The target is the chemotaxis protein CheW from Cohnella.

Target sequence: MSATTDQYVKLEVAGQRYAIRIEEIGEIIKPQHVTAIPGSKPHILGVTNVRGNMVPIVSLRYQMGIEETEMTSMARIIVVDHRGEQVGVKVDGVSQVVQLTSVQPAEGAQAMRDGFNCEGIGHTEEGLLGILSLSRILEGQAWLES

Starting minibinder sequence: NNYDLDDEEDPKKLIKIILELVRDFAKEVGEPGLYDFFKFLVDEMKKNGLSYKQILKQAISVFKFIRKDFESRLQ

All structures and effects described here come from a prediction model rather than measurement, and real binding may differ.

If I mutate the binder's glutamate 31 to aspartate, does predicted binding go down? Yes, it drops. Glu31 sits in a loop and rests against the target's Pro38 and Gly39, whereas the aspartate variant cannot be placed reliably on the target. Aspartate keeps the charge but is one carbon shorter, so it may offer the proline too little nonpolar surface. The starting design remains the parent sequence, the best so far, on which the next step builds.

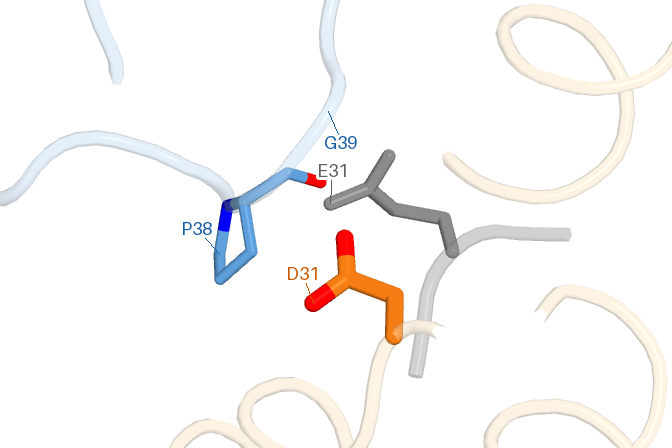
Glutamate 31 to aspartate, with the old side chain in gray, the new one in orange, and the target's Pro38 and Gly39 in blue. Only one of the repeated predictions is pictured each time, with dashes for its possible hydrogen bonds; the text follows the consensus of the predictions, so the two can differ.

For the glutamate 31 to valine variant, which way does predicted binding move? There is no real change. Valine lies against the same target residues, Pro38 and Gly39, which suggests that nonpolar contact matters more here than charge. The parent sequence keeps Glu31.

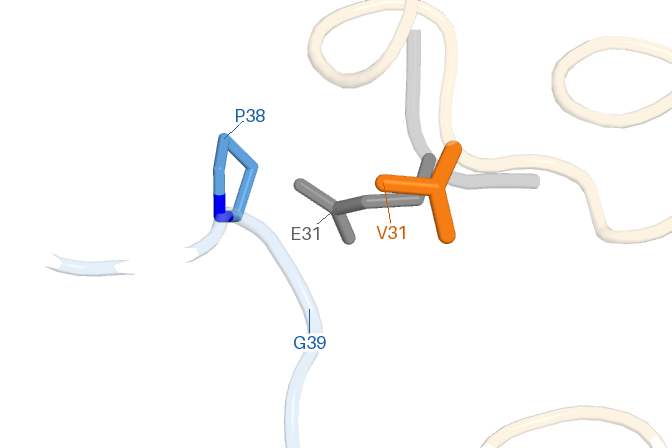
Glutamate 31 to valine, beside the target's Pro38 and Gly39.

Is modelled binding lower or higher after mutating phenylalanine 37 to valine? Lower. From the binder's second helix, Phe37 covers the target's loop from Thr35 to Pro38 and reaches Val47 on a strand. Valine leaves the binder's placement uncertain, probably because it is too small to span that patch. Phe37 stays.

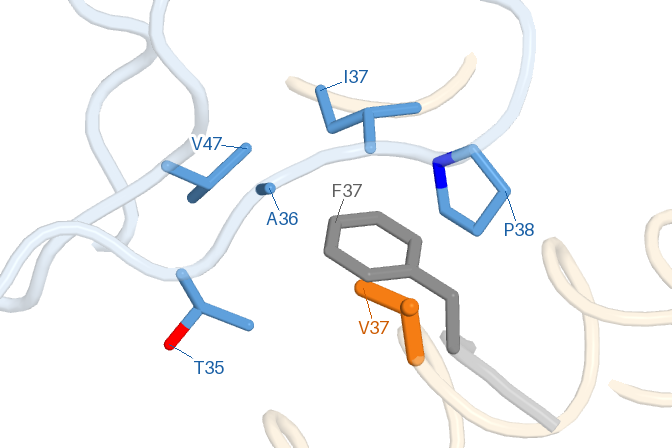
Phenylalanine 37 to valine, with the target's Thr35 to Pro38 and Val47.

If I change phenylalanine 70 to isoleucine, is binding expected to fall? Yes, it falls. Phe70, in the binder's third helix, lies against the target's Gly39 and Ser40, and the variant yields no dependable complex. A flat ring may fit this stretch of loop better than a branched side chain does. Phe70 is retained.

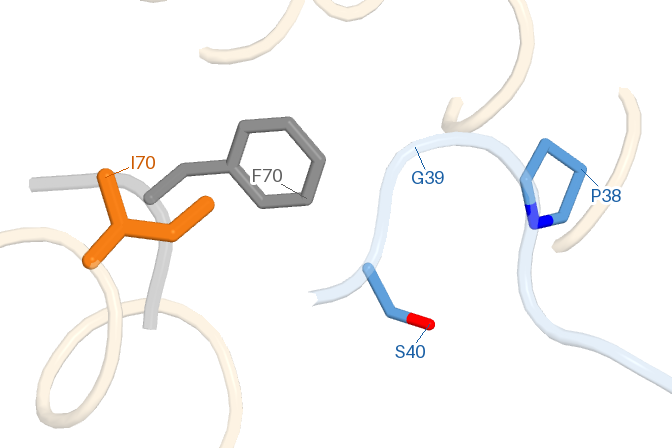
Phenylalanine 70 to isoleucine, near the target's Pro38, Gly39 and Ser40.

In which direction does glutamate 44 to histidine take predicted binding? Downward. Glu44, in the binder's second helix, only grazes the target's Met54, yet with histidine the model is unsure where the binder sits. So slight a contact does not explain the loss. The mutation is dropped.

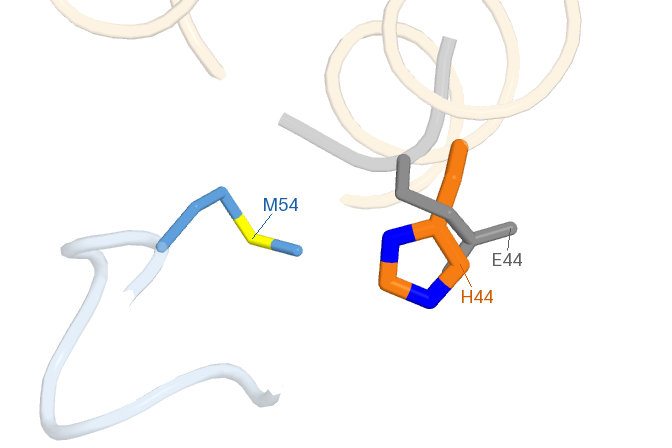
Glutamate 44 to histidine, beside the target's Met54.

Is computed binding lower or higher after mutating leucine 34 to glutamate? Lower. Leu34, in the binder's second helix, makes only glancing contact with the target's Ile37 and Pro38, and the variant has no well-defined position on the target. A charge may be unwelcome beside these nonpolar residues, or leucine may support the binder's own fold. Leu34 stays.

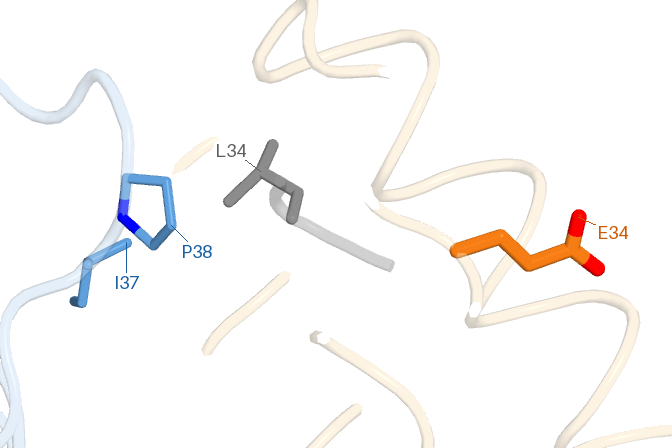
Leucine 34 to glutamate, overlaid on the parent's pose, with the target's Ile37 and Pro38.

If I mutate phenylalanine 37 to glutamate, does predicted binding go down? Yes, it drops. The binder gives up the ring that covers the target's Thr35 to Pro38 and Val47, and no trustworthy arrangement emerges. A carboxylate is probably a poor match for this largely hydrophobic patch. The parent sequence is unchanged.

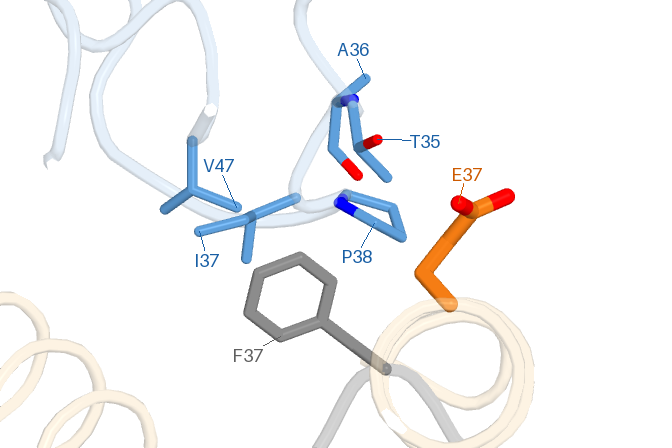
Phenylalanine 37 to glutamate, with the target's Thr35 to Pro38 and Val47.

For the phenylalanine 65 to tyrosine variant, which way does modelled binding go? Downward: it deteriorates. Phe65, in the binder's third helix, nestles against the target's Ile44 and Pro56, while the tyrosine variant cannot be positioned with confidence. Tyrosine adds only a hydroxyl, so the site may lack room or a hydrogen-bond partner for it. Phe65 is kept.

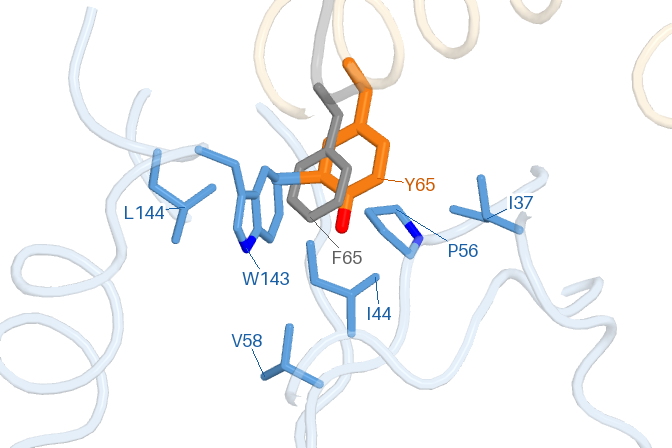
Phenylalanine 65 to tyrosine, among target residues including Ile37, Ile44, Pro56 and Trp143.

Is predicted binding lower or higher after mutating arginine 73 to glutamine? Neither; it is essentially the same. From the binder's third helix, both side chains hydrogen-bond to the backbone of the target's Gly39 and lean on its Lys41, so the positive charge seems dispensable. Nearby, the binder's Lys68 gains a hydrogen bond to the target's Glu145 backbone, and the binder's Asp69 shifts its packing from Lys41 to Ser40. Arg73 stays.

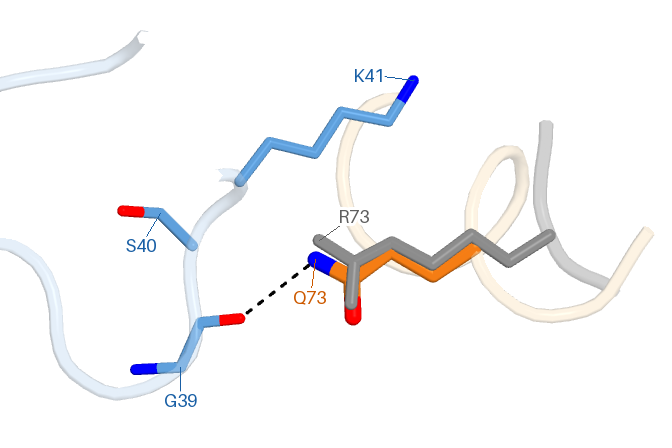
Arginine 73 to glutamine, with the target's Gly39, Ser40 and Lys41.

If I change glutamine 58 to alanine, does computed binding go down? No, it holds steady. Gln58, in the binder's third helix, touches the target's Asn53 and hydrogen-bonds to both that residue and the Met54 backbone. Alanine simply rests against Met54. The flexible glutamine's bonds may barely repay the cost of holding it in place. This step is not carried forward.

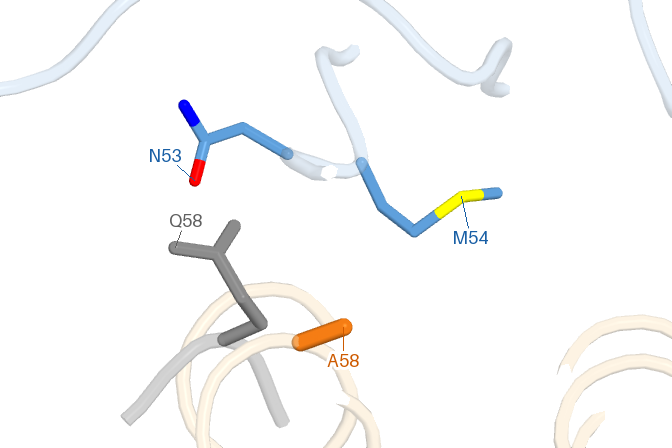
Glutamine 58 to alanine, beside the target's Asn53 and Met54.

In which direction does isoleucine 66 to valine take predicted binding? Upward: it improves. Both residues contact the target's Ile37 from the binder's third helix, and the differences appear elsewhere. The binder's Phe40 now meets the target's Met54, and the binder's Asn48 touches the target's Gly52 and hydrogen-bonds to its backbone. Meanwhile, Phe37 loses contact with the target's Thr35, and Gln58 loses its hydrogen bond to the target's Asn53. The smaller side chain may let the binder settle differently. Val66 enters the parent sequence.

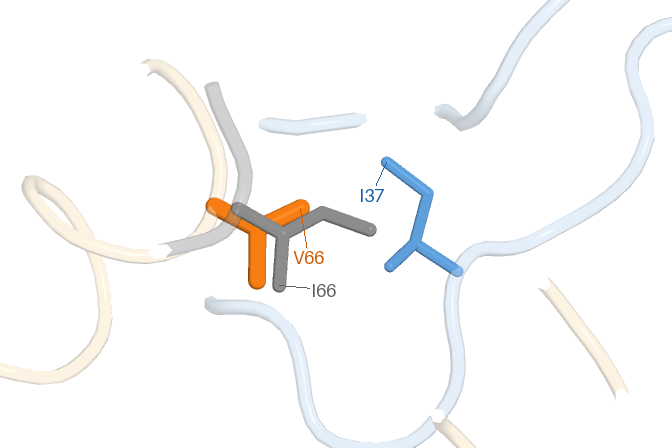
Isoleucine 66 to valine, beside the target's Ile37.

Is modelled binding lower or higher after mutating glycine 33 to glutamate? Higher. Gly33, in the binder's second helix, hardly reaches the target's Pro38, whereas glutamate lies against it. The gain may come from that contact, from replacing a flexible glycine with a better helix former, or from both. Glu33 joins Val66 in the parent sequence.

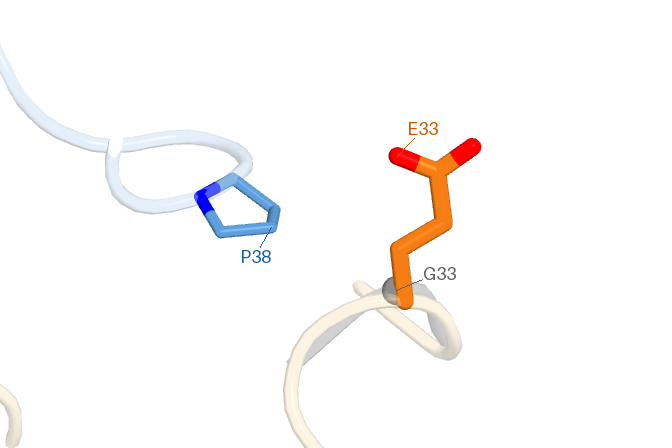
Glycine 33 to glutamate, beside the target's Pro38.

If I mutate aspartate 69 to glutamate, is binding expected to fall? Yes, it falls. Asp69, in the binder's third helix, hydrogen-bonds to the target's Lys41 backbone and touches Lys41 and Ile44. Glutamate keeps only the Ile44 contact. Packing around the target's Met54 also rearranges, and the binder's Asn48 loses its bond to the target's Gly52. Since the charge is the same, the extra length is the likely problem. Asp69 stays.

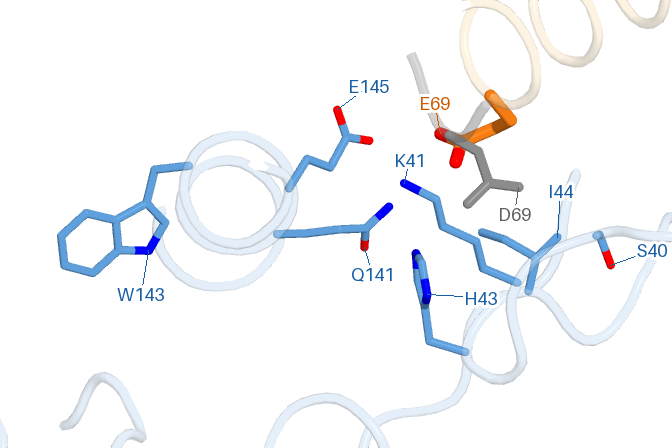
Aspartate 69 to glutamate, among target residues including Ser40, Lys41 and Ile44.

For the aspartate 69 to arginine variant, which way does predicted binding move? Sharply downward. The model no longer finds a convincing complex. A long, positive side chain probably fits poorly where the short aspartate bonds to the target's Lys41 backbone, and it may also repel that lysine. The mutation is dropped.

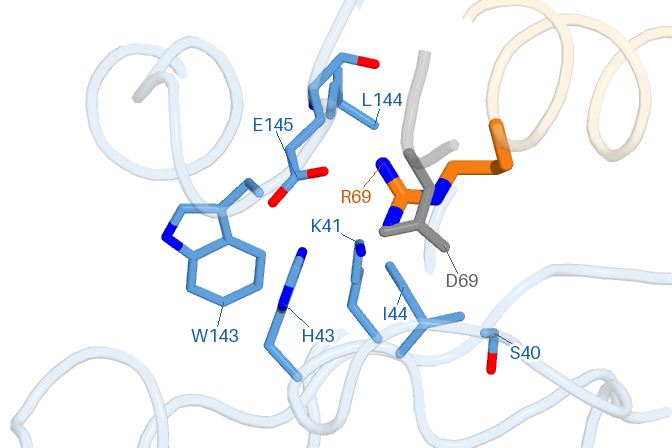
Aspartate 69 to arginine, among target residues including Lys41, Ile44 and Trp143.

Is computed binding lower or higher after mutating glutamine 58 to asparagine? Higher. In the parent sequence, Gln58 touches the target's Asn53 and hydrogen-bonds to the Met54 backbone. Asparagine keeps both interactions, adds a bond to the target's Gly52 backbone and packs against Met54. The shorter amide seems better placed for this stretch of backbone. Elsewhere, the binder's Ser61 bonds to the target's Glu85, and its Val62 and Phe70 gain contact with the target's Val47 and Ser40, respectively. The binder's Phe40, Leu41 and Glu44 lose contact with Met54. Asn58 is carried forward.

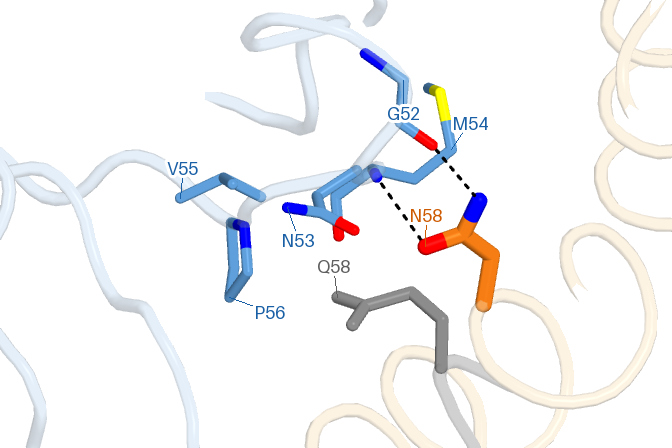
Glutamine 58 to asparagine, with the target's Gly52 to Pro56.

If I change phenylalanine 37 to asparagine, does predicted binding go down? Yes, it drops steeply. In the parent sequence, the ring covers the target's Thr35, Ile37, Pro38 and Val47, but with asparagine the binder's position is unresolved. Together with the valine and glutamate results, this suggests a need for both bulk and hydrophobic character. Phe37 stays.

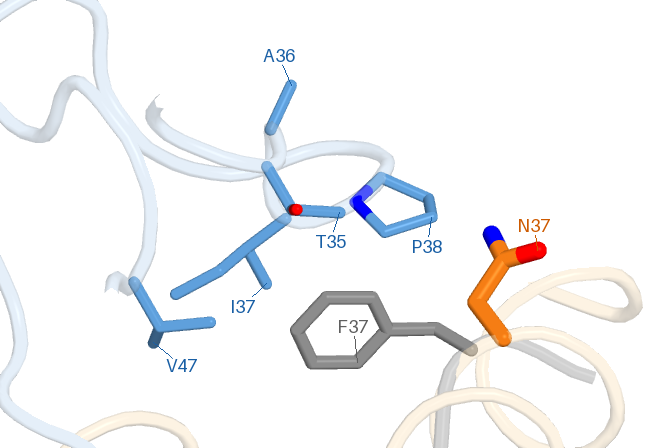
Phenylalanine 37 to asparagine, overlaid on the parent's pose, with the target's Thr35 to Pro38 and Val47.

In which direction does aspartate 69 to phenylalanine take modelled binding? Downward, by a wide margin. The ring still touches the target's Ser40 and Ile44 and reaches its Trp143, but aspartate's hydrogen bonds and packing with the target's Lys41 disappear. So do the contacts recently gained by the binder's Ser61, Val62 and Phe70. Added hydrophobic surface apparently cannot replace the polar anchor. Asp69 is retained.

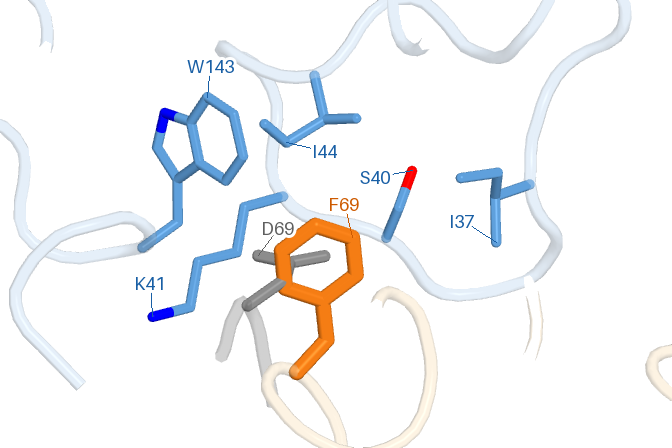
Aspartate 69 to phenylalanine, with the target's Ile37, Ser40, Lys41, Ile44 and Trp143.

Is predicted binding lower or higher after mutating asparagine 58 to valine? Much lower. Valine touches the target's Met54, but its side chain cannot hydrogen-bond to the Gly52 and Met54 backbone. The binder's Leu41, Asn48 and Leu50 gain contacts along that stretch, while its Asp69 loses packing against the target's Ser40 and Lys41 and its bond to the Lys41 backbone. Alanine is tolerated here in an earlier parent sequence, so valine's branched shape may add to the cost of the lost bonds. Asn58 stays.

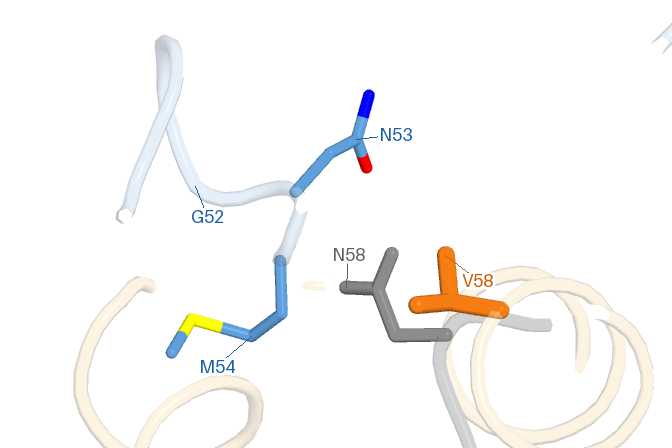
Asparagine 58 to valine, with the target's Gly52, Asn53 and Met54.

The best design overall combines glycine 33 to glutamate, glutamine 58 to asparagine and isoleucine 66 to valine. It is predicted to bind far better than the starting design, and its interface is modelled with confidence.

Final sequence: NNYDLDDEEDPKKLIKIILELVRDFAKEVGEPELYDFFKFLVDEMKKNGLSYKQILKNAISVFKFVRKDFESRLQ

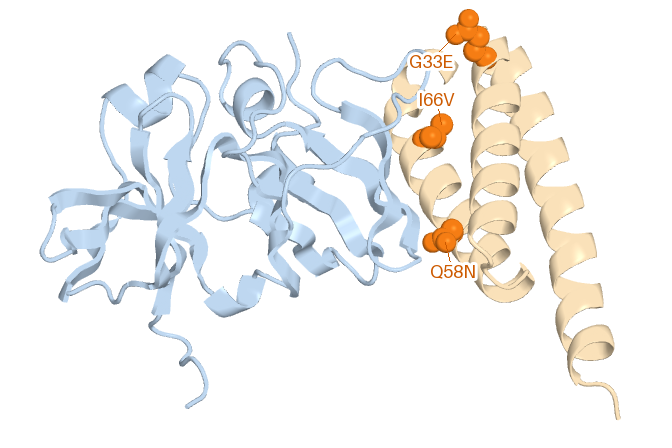
The final complex, with the target in pale blue, the binder in pale orange and the side chains that differ from the start as orange spheres.

Against CheW, the predictions favor a binder with phenylalanine at three positions: 37 over the target's Thr35, Ile37, Pro38 and Val47; 65 against its Ile37, Ile44 and Pro56; and 70 along its Gly39 and Ser40. Beside these rings, valine suits binder position 66 better than isoleucine, and glutamate, which reaches the target's Pro38, suits position 33 better than glycine.

They also favor short polar side chains that hydrogen-bond to the target's backbone: the binder's Asn58 at Gly52 and Met54, and its Asp69 at Lys41. Charge seems less important at binder positions 31 and 73, which accept valine and glutamine, respectively.

The predictions argue against small or polar residues at binder position 37, tyrosine at 65, isoleucine at 70, valine at 58, and longer or bulkier residues at 69, even one with the same charge. Aspartate at 31, glutamate at 34 and histidine at 44 are also disfavored, and the last two show that a residue with little direct contact is not always free to change.